Variants of a minibinder against a DUF465 protein

The target is a DUF465 domain-containing protein from Pseudomonadota: MSHTPFELSEEFPEYAPLIQKMNKGDAHFQRLTEAYHTLNRYVHRAESDIEPTSHQYLEEMKVRRSHLKDEILQMLKTGSEKPESDTPSSENPSIHSDF

The starting minibinder is: LSEGLSLKERRRRARRAVKTIIELAALLAMVISIELNASPEEIERIGEAYGKDMSKEAYKVYREAFSKKEAKKEVKKDYKEYKKLYKKMLKKRQ

All structures and binding outcomes here are model predictions, and experiments might show otherwise.

1. Q: With T20K and L24M, does the binder hold the target more firmly? A: Yes, far more firmly in the prediction. The binder's M24 keeps leucine's contacts with target Y42 and M61 and also reaches S54 and Y57. K20 forms a salt bridge with target D49, where threonine has no steady partner, and binder E23 gains a hydrogen bond to target Y42. Either mutation could be responsible, and both enter the running best.

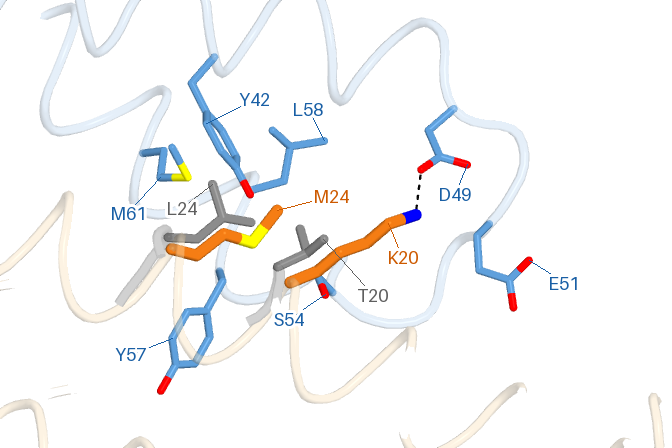
L24M and T20K, with old side chains gray, new ones orange and target residues, including Y42, D49 and Y57, blue. These views use one predicted model apiece and draw its polar contacts as dashes; the text counts only contacts that most of the models share.

2. Q: Would skipping E23D with M24V mean missing a better binder? A: No, predicted binding declines, so neither is kept. The shorter D23 loses the hydrogen bond to target Y42. V24 still meets target Y57 and M61 but gives up Y42 and S54, suggesting that valine lacks the reach to span this patch.

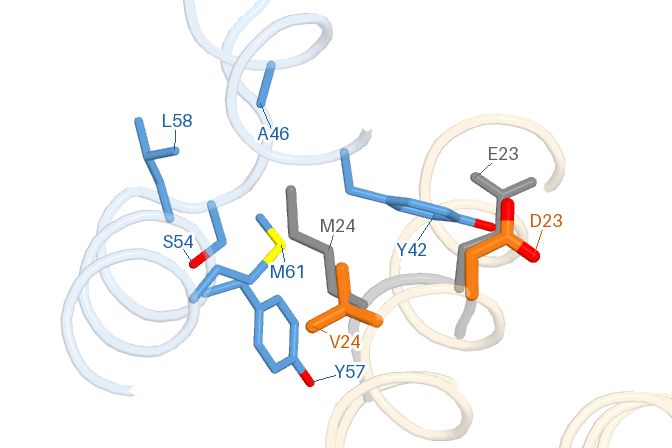
M24V and E23D beside target Y42, S54, Y57 and M61.

3. Q: Does binding rise after E35D and A38G? A: No, it is predicted to stay flat, and the running best stands. Binder position 35 trades a salt bridge with target R64 for a hydrogen bond to H67 while staying against L68, perhaps an even exchange. The binder's loop position 38 has no steady target contact either way.

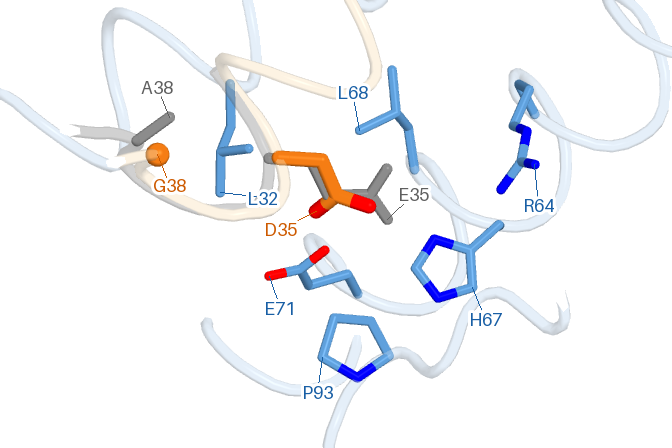
E35D and A38G with target R64, H67, L68 and E71.

4. Q: In which direction do I21S, D53W and Q94R push binding? A: Nowhere; computed binding stays about level, and none is kept. S21 touches target Y57, as isoleucine does. On the binder's second helix, W53 replaces a hydrogen bond to target Y57 with packing against Q56 and Y57, which may compensate. Position 94, at the binder's tail, remains unengaged.

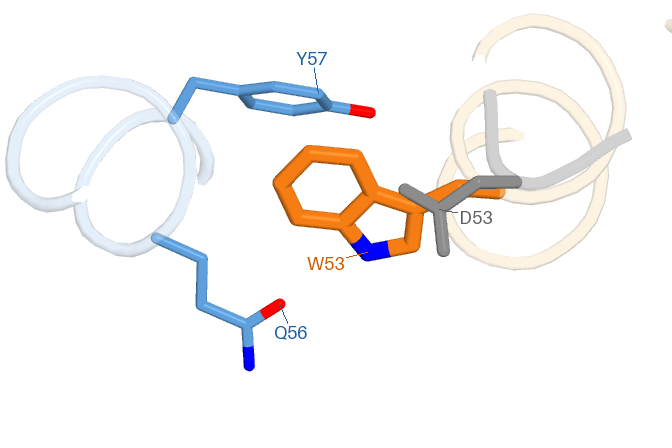
D53W next to target Q56 and Y57.

5. Q: Does the L28K, I43R variant show enhanced affinity over the running best? A: No, predicted affinity is diminished. Binder L28 lies against target E60 and M61; lysine gains a salt bridge to E60 but loses M61. Binder position 43, previously without a steady contact, now puts positive charge near target R31. The binder shifts, and its M24 loses target Y42 and S54. Lost packing and charge repulsion plausibly outweigh the new bridge.

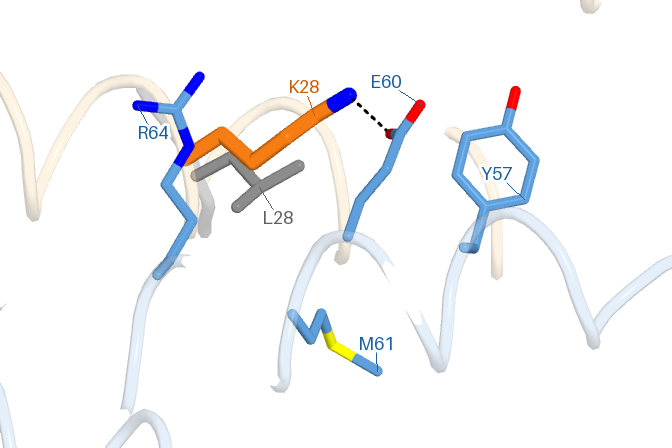
L28K among target Y57, E60, M61 and R64.

6. Q: Given E35R, A38L and Y50M, does the binder grip more firmly? A: No, far less firmly, as modelled. No reliable placement emerges, so the new contacts are unknown. Arginine reverses the charge that pairs binder E35 with target R64, and methionine lacks the hydroxyl with which binder Y50 can bond to target E60. Either could hurt, and leucine at the previously unengaged binder position 38 cannot be excluded.

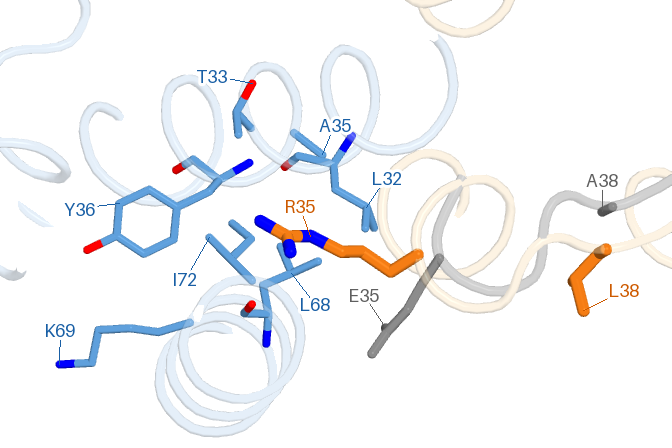
E35R and A38L, laid onto the earlier design's pose, with target L32, Y36, L68 and I72.

7. Q: If we pass over V31M, E35L and D53Y, do we miss a better binder? A: No, predicted binding drops steeply, and the complex is too uncertain to read. In the running best, binder V31 nestles against target L39 and L68, where methionine may be too long. The other mutations remove the acids that engage target R64 and Y57. Their separate costs are unknown.

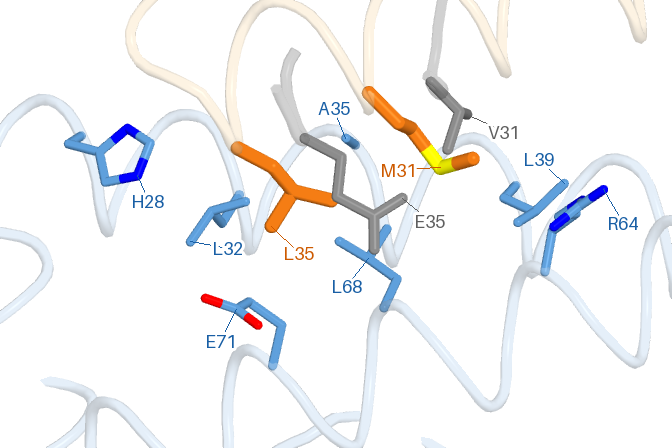
E35L and V31M with target L39, R64, L68 and E71.

8. Q: Is there a rise in binding after M24N and A25I? A: No, computed binding falls. Polar N24, like valine, keeps target Y57 and M61 but loses Y42 and S54. I25 touches target Y57 as alanine does, while binder I21 loses that ring and binder E23 loses its hydrogen bond. A shortened residue 24 and crowding from residue 25 are both plausible causes.

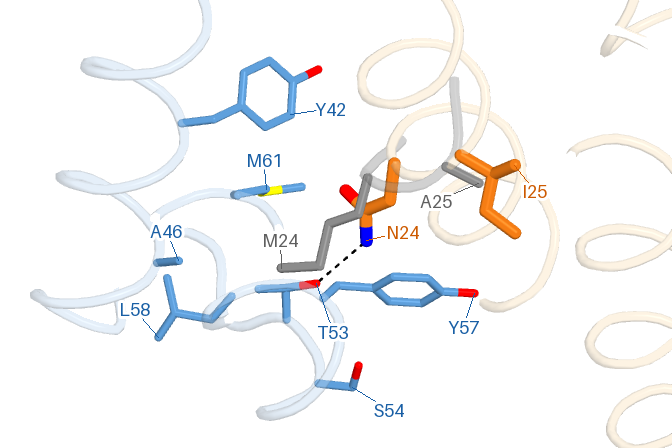
M24N and A25I near target Y42, S54, Y57 and M61.

9. Q: Which way do L27M and I34N move binding? A: Sharply downward, in the prediction. M27 retains leucine's contacts with target L39, Y42 and M61 and adds T38. Binder I34 rests on target R31, L32 and A35, whereas asparagine only grazes H28 and R31. That lost hydrophobic packing looks the likelier cause, although the mutations are not tested apart.

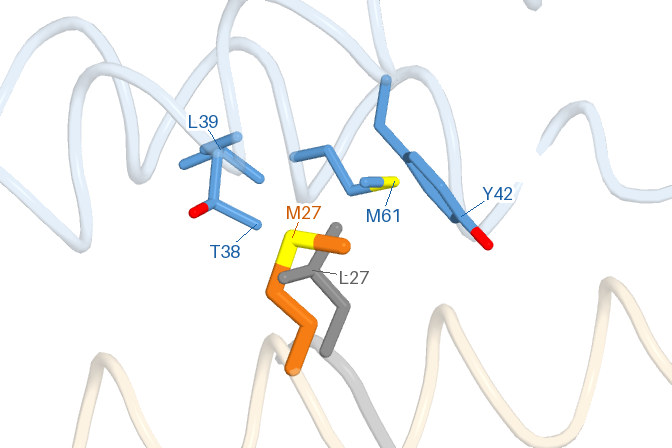
L27M with target T38, L39, Y42 and M61.

10. Q: Do E23D and L90Y enhance affinity over the running best? A: No, predicted affinity is comparable, and neither is kept. D23 again touches target Y42 without the hydrogen bond, and binder position 90 has no steady contact before or after. The bond therefore seems dispensable, which points to M24V as the trouble in variant 2.

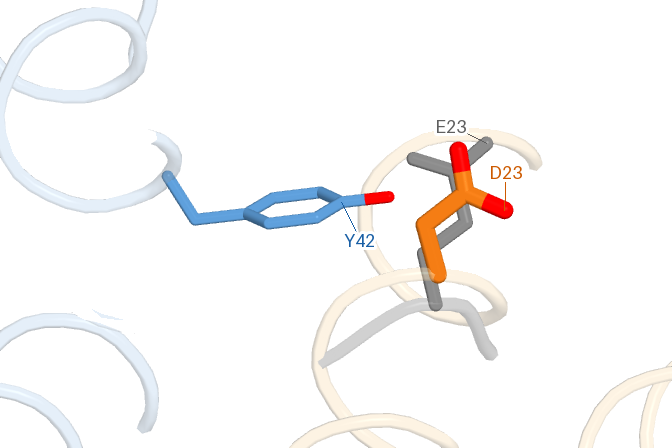
E23D beside target Y42.

11. Q: With I21L and R93M, is the target held more firmly? A: Yes, a firmer hold is predicted, and both join the running best. L21 lies against target Y57 just as isoleucine does. On the binder's third helix, M93 settles against target R31 and E34, where arginine finds no steady partner; an uncharged chain probably sits more easily beside R31. Binder K20 also gains a salt bridge to target E51.

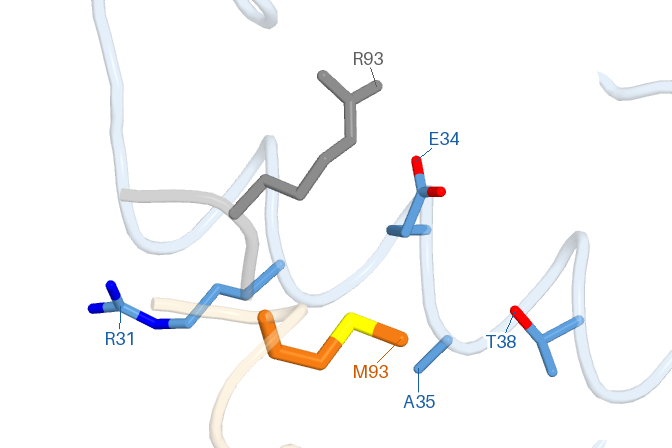
R93M with target R31, E34, A35 and T38, the old binder laid onto the new pose.

12. Q: Would leaving out A25I, L27F and I34E cost us a better binder? A: No, modelled binding declines greatly, and the binder docks differently. F27 abandons target L39, Y42 and M61 to lie on E34, A35 and T38, while I25 only brushes target Y57. The binder's new E34 forms a salt bridge with target R31 but loses L32. One charge pair apparently cannot replace so much nonpolar contact.

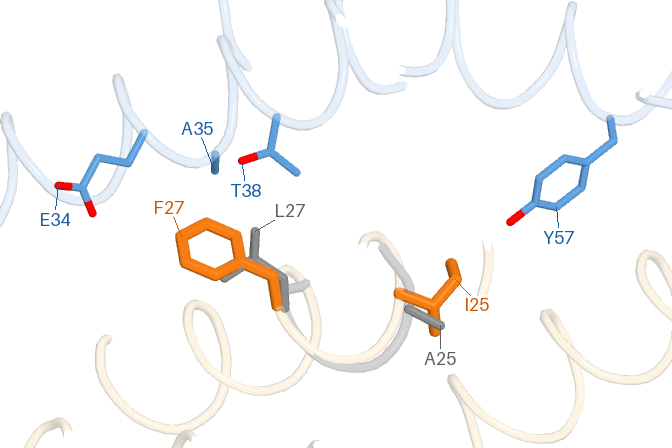
L27F and A25I with target E34, A35, T38 and Y57, the old binder laid onto the new pose.

13. Q: Do A25I and D53F raise binding? A: No, it is predicted to fall. Both new side chains touch target Y57, but binder D53's hydrogen bond to it disappears, as does binder L28's contact with it. Since variant 4 tolerates an aromatic residue at binder position 53, crowding by I25 is the more tempting inference.

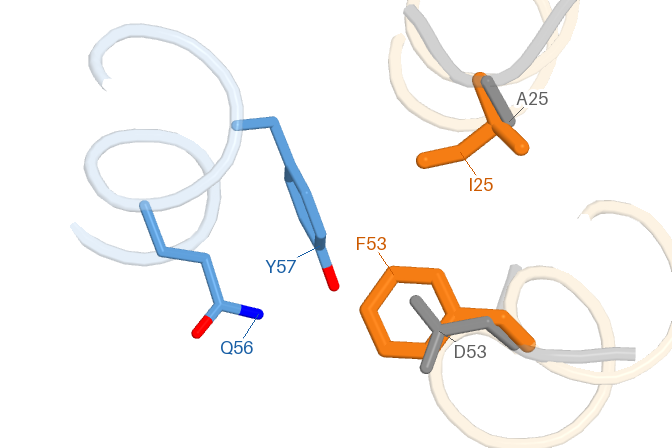
D53F and A25I alongside target Q56 and Y57.

14. Q: Where do L21Y, M24L and L28Y push binding? A: Far downward, as computed. Y21 loses leucine's contact with target Y57, while L24 keeps only that one of methionine's partners. Y28 leaves target Y57 and M61, lying against E60 and R64 and hydrogen bonding to E60's backbone. The rings may be too bulky for the binder's first helix to seat closely.

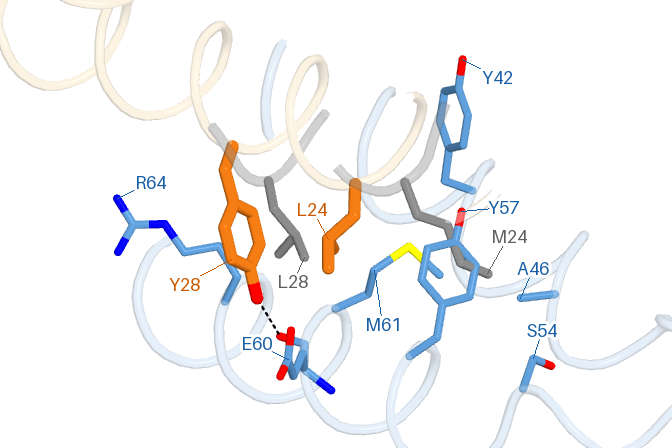
M24L and L28Y with target Y42, Y57, E60, M61 and R64.

15. Q: Does the I34V, A49E, Y82F variant have greater affinity than the running best? A: No, expected affinity is similar, so nothing carries forward. V34 keeps target R31 and L32 and picks up A35, suggesting that a smaller branched hydrophobic residue serves here too. Binder positions 49 and 82 make no lasting target contact in either form.

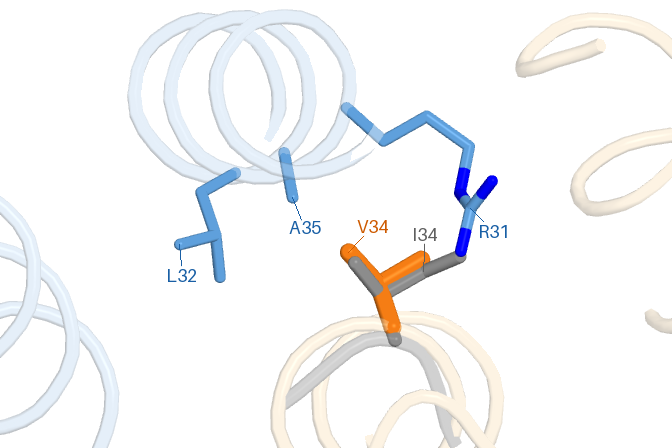
I34V against target R31, L32 and A35.

16. Q: Do L27E and L28F give the binder a firmer hold? A: No, the predicted hold is far weaker, with no trustworthy arrangement of the complex. Binder L27 otherwise sits among target T38, L39, Y42 and M61, where burying a charge is probably costly. Phenylalanine may also overfill binder L28's place against target Y57, E60 and M61.

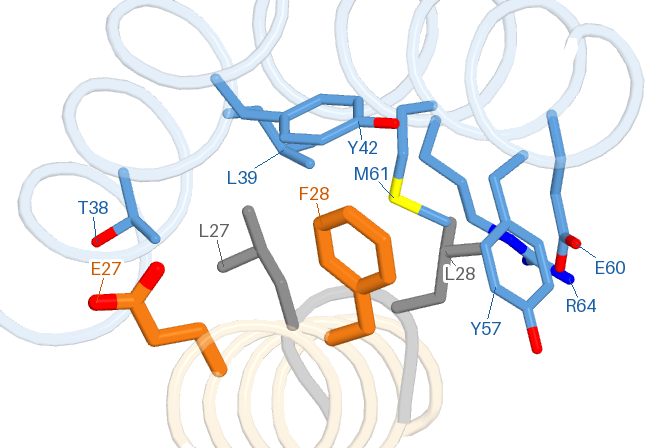
L28F and L27E with target L39, Y42, Y57 and M61.

17. Q: If A17G and M93I are left off the panel, is a better binder missed? A: No, modelled binding is about the same, and the running best stays. Glycine gives up binder A17's faint touch on target T53. I93 retains methionine's contacts with target R31 and E34 and adds A35, so this site appears to accept either hydrophobic shape.

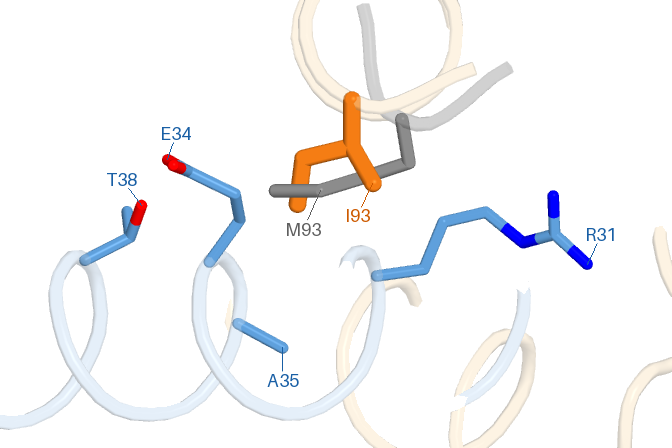
M93I near target R31, E34, A35 and T38.

18. Q: Does binding rise with I32V, M54Y and E57R? A: Yes, it rises in the prediction, and all three enter the running best. V32 keeps isoleucine's contact with target R64, and Y54 preserves a backbone hydrogen bond to target Y57. Binder R57 lies along target Q56 and Y57 and hydrogen bonds to Q56, where glutamate has no steady contact. Arginine's reach may help, though it is not tested alone. Binder K20 loses both salt bridges, so they seem inessential.

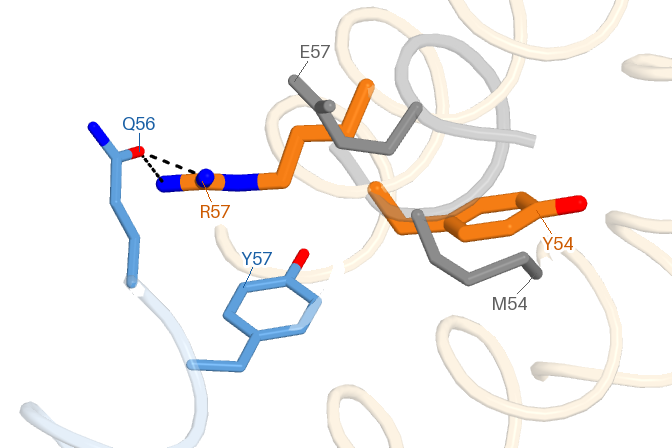
E57R and M54Y beside target Q56 and Y57.

19. Q: In which direction do L21F and R57Y take binding? A: Steeply downward, as predicted. F21 still touches target Y57, but the binder's new Y57 loses arginine's hold on target Q56 and merely skims target T53 and Y57. Binder D53 and Y54 lose their hydrogen bonds to that target tyrosine as well. The added rings may be pushing the second helix away.

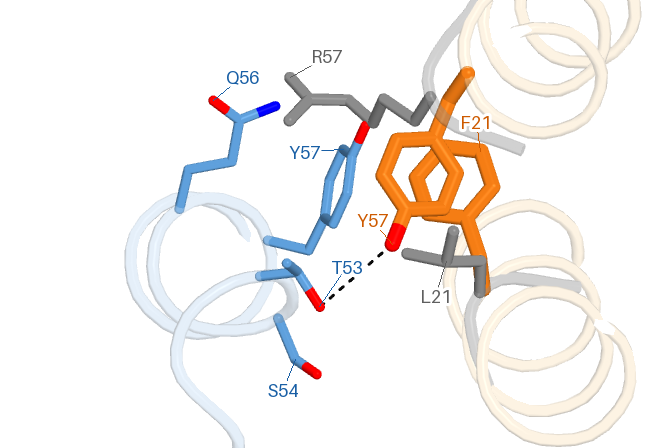
R57Y and L21F with target T53, S54, Q56 and Y57.

The overall best is variant 18, which carries T20K, I21L, L24M, I32V, M54Y, E57R and R93M and is predicted to bind far better than the start: LSEGLSLKERRRRARRAVKKLIEMAALLAMVVSIELNASPEEIERIGEAYGKDYSKRAYKVYREAFSKKEAKKEVKKDYKEYKKLYKKMLKKMQ

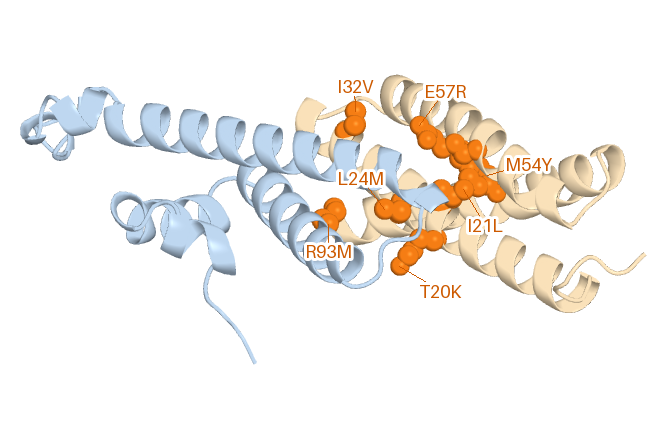
The whole final complex, with the target pale blue, the binder pale orange and side chains that differ from the start as orange spheres.

What, then, does this target want from a binder? The predictions favor a nonaromatic, hydrophobic face on the first helix, laid across target L39, Y42, Y57, M61 and L68. On the binder, that means long, flexible methionine at 24, leucine at 21, 27 and 28, small alanine at 25, and valine at 31. Isoleucine or valine at binder position 34 and methionine or isoleucine at 93 cover the area around target R31.

Around that core, the predictions favor an acid at binder position 35, near target R64 and H67, and hydrogen bonds from binder Y50, D53 and R57 to target E60, Y57 and Q56, respectively. They disfavor variants with aromatic rings at binder positions 21, 27, 28 or 57, charges at 27 or 28, shorter residues at 24, isoleucine at 25, polar residues at 34, or no acid at 35. Because every variant combines mutations, each of these preferences remains an inference.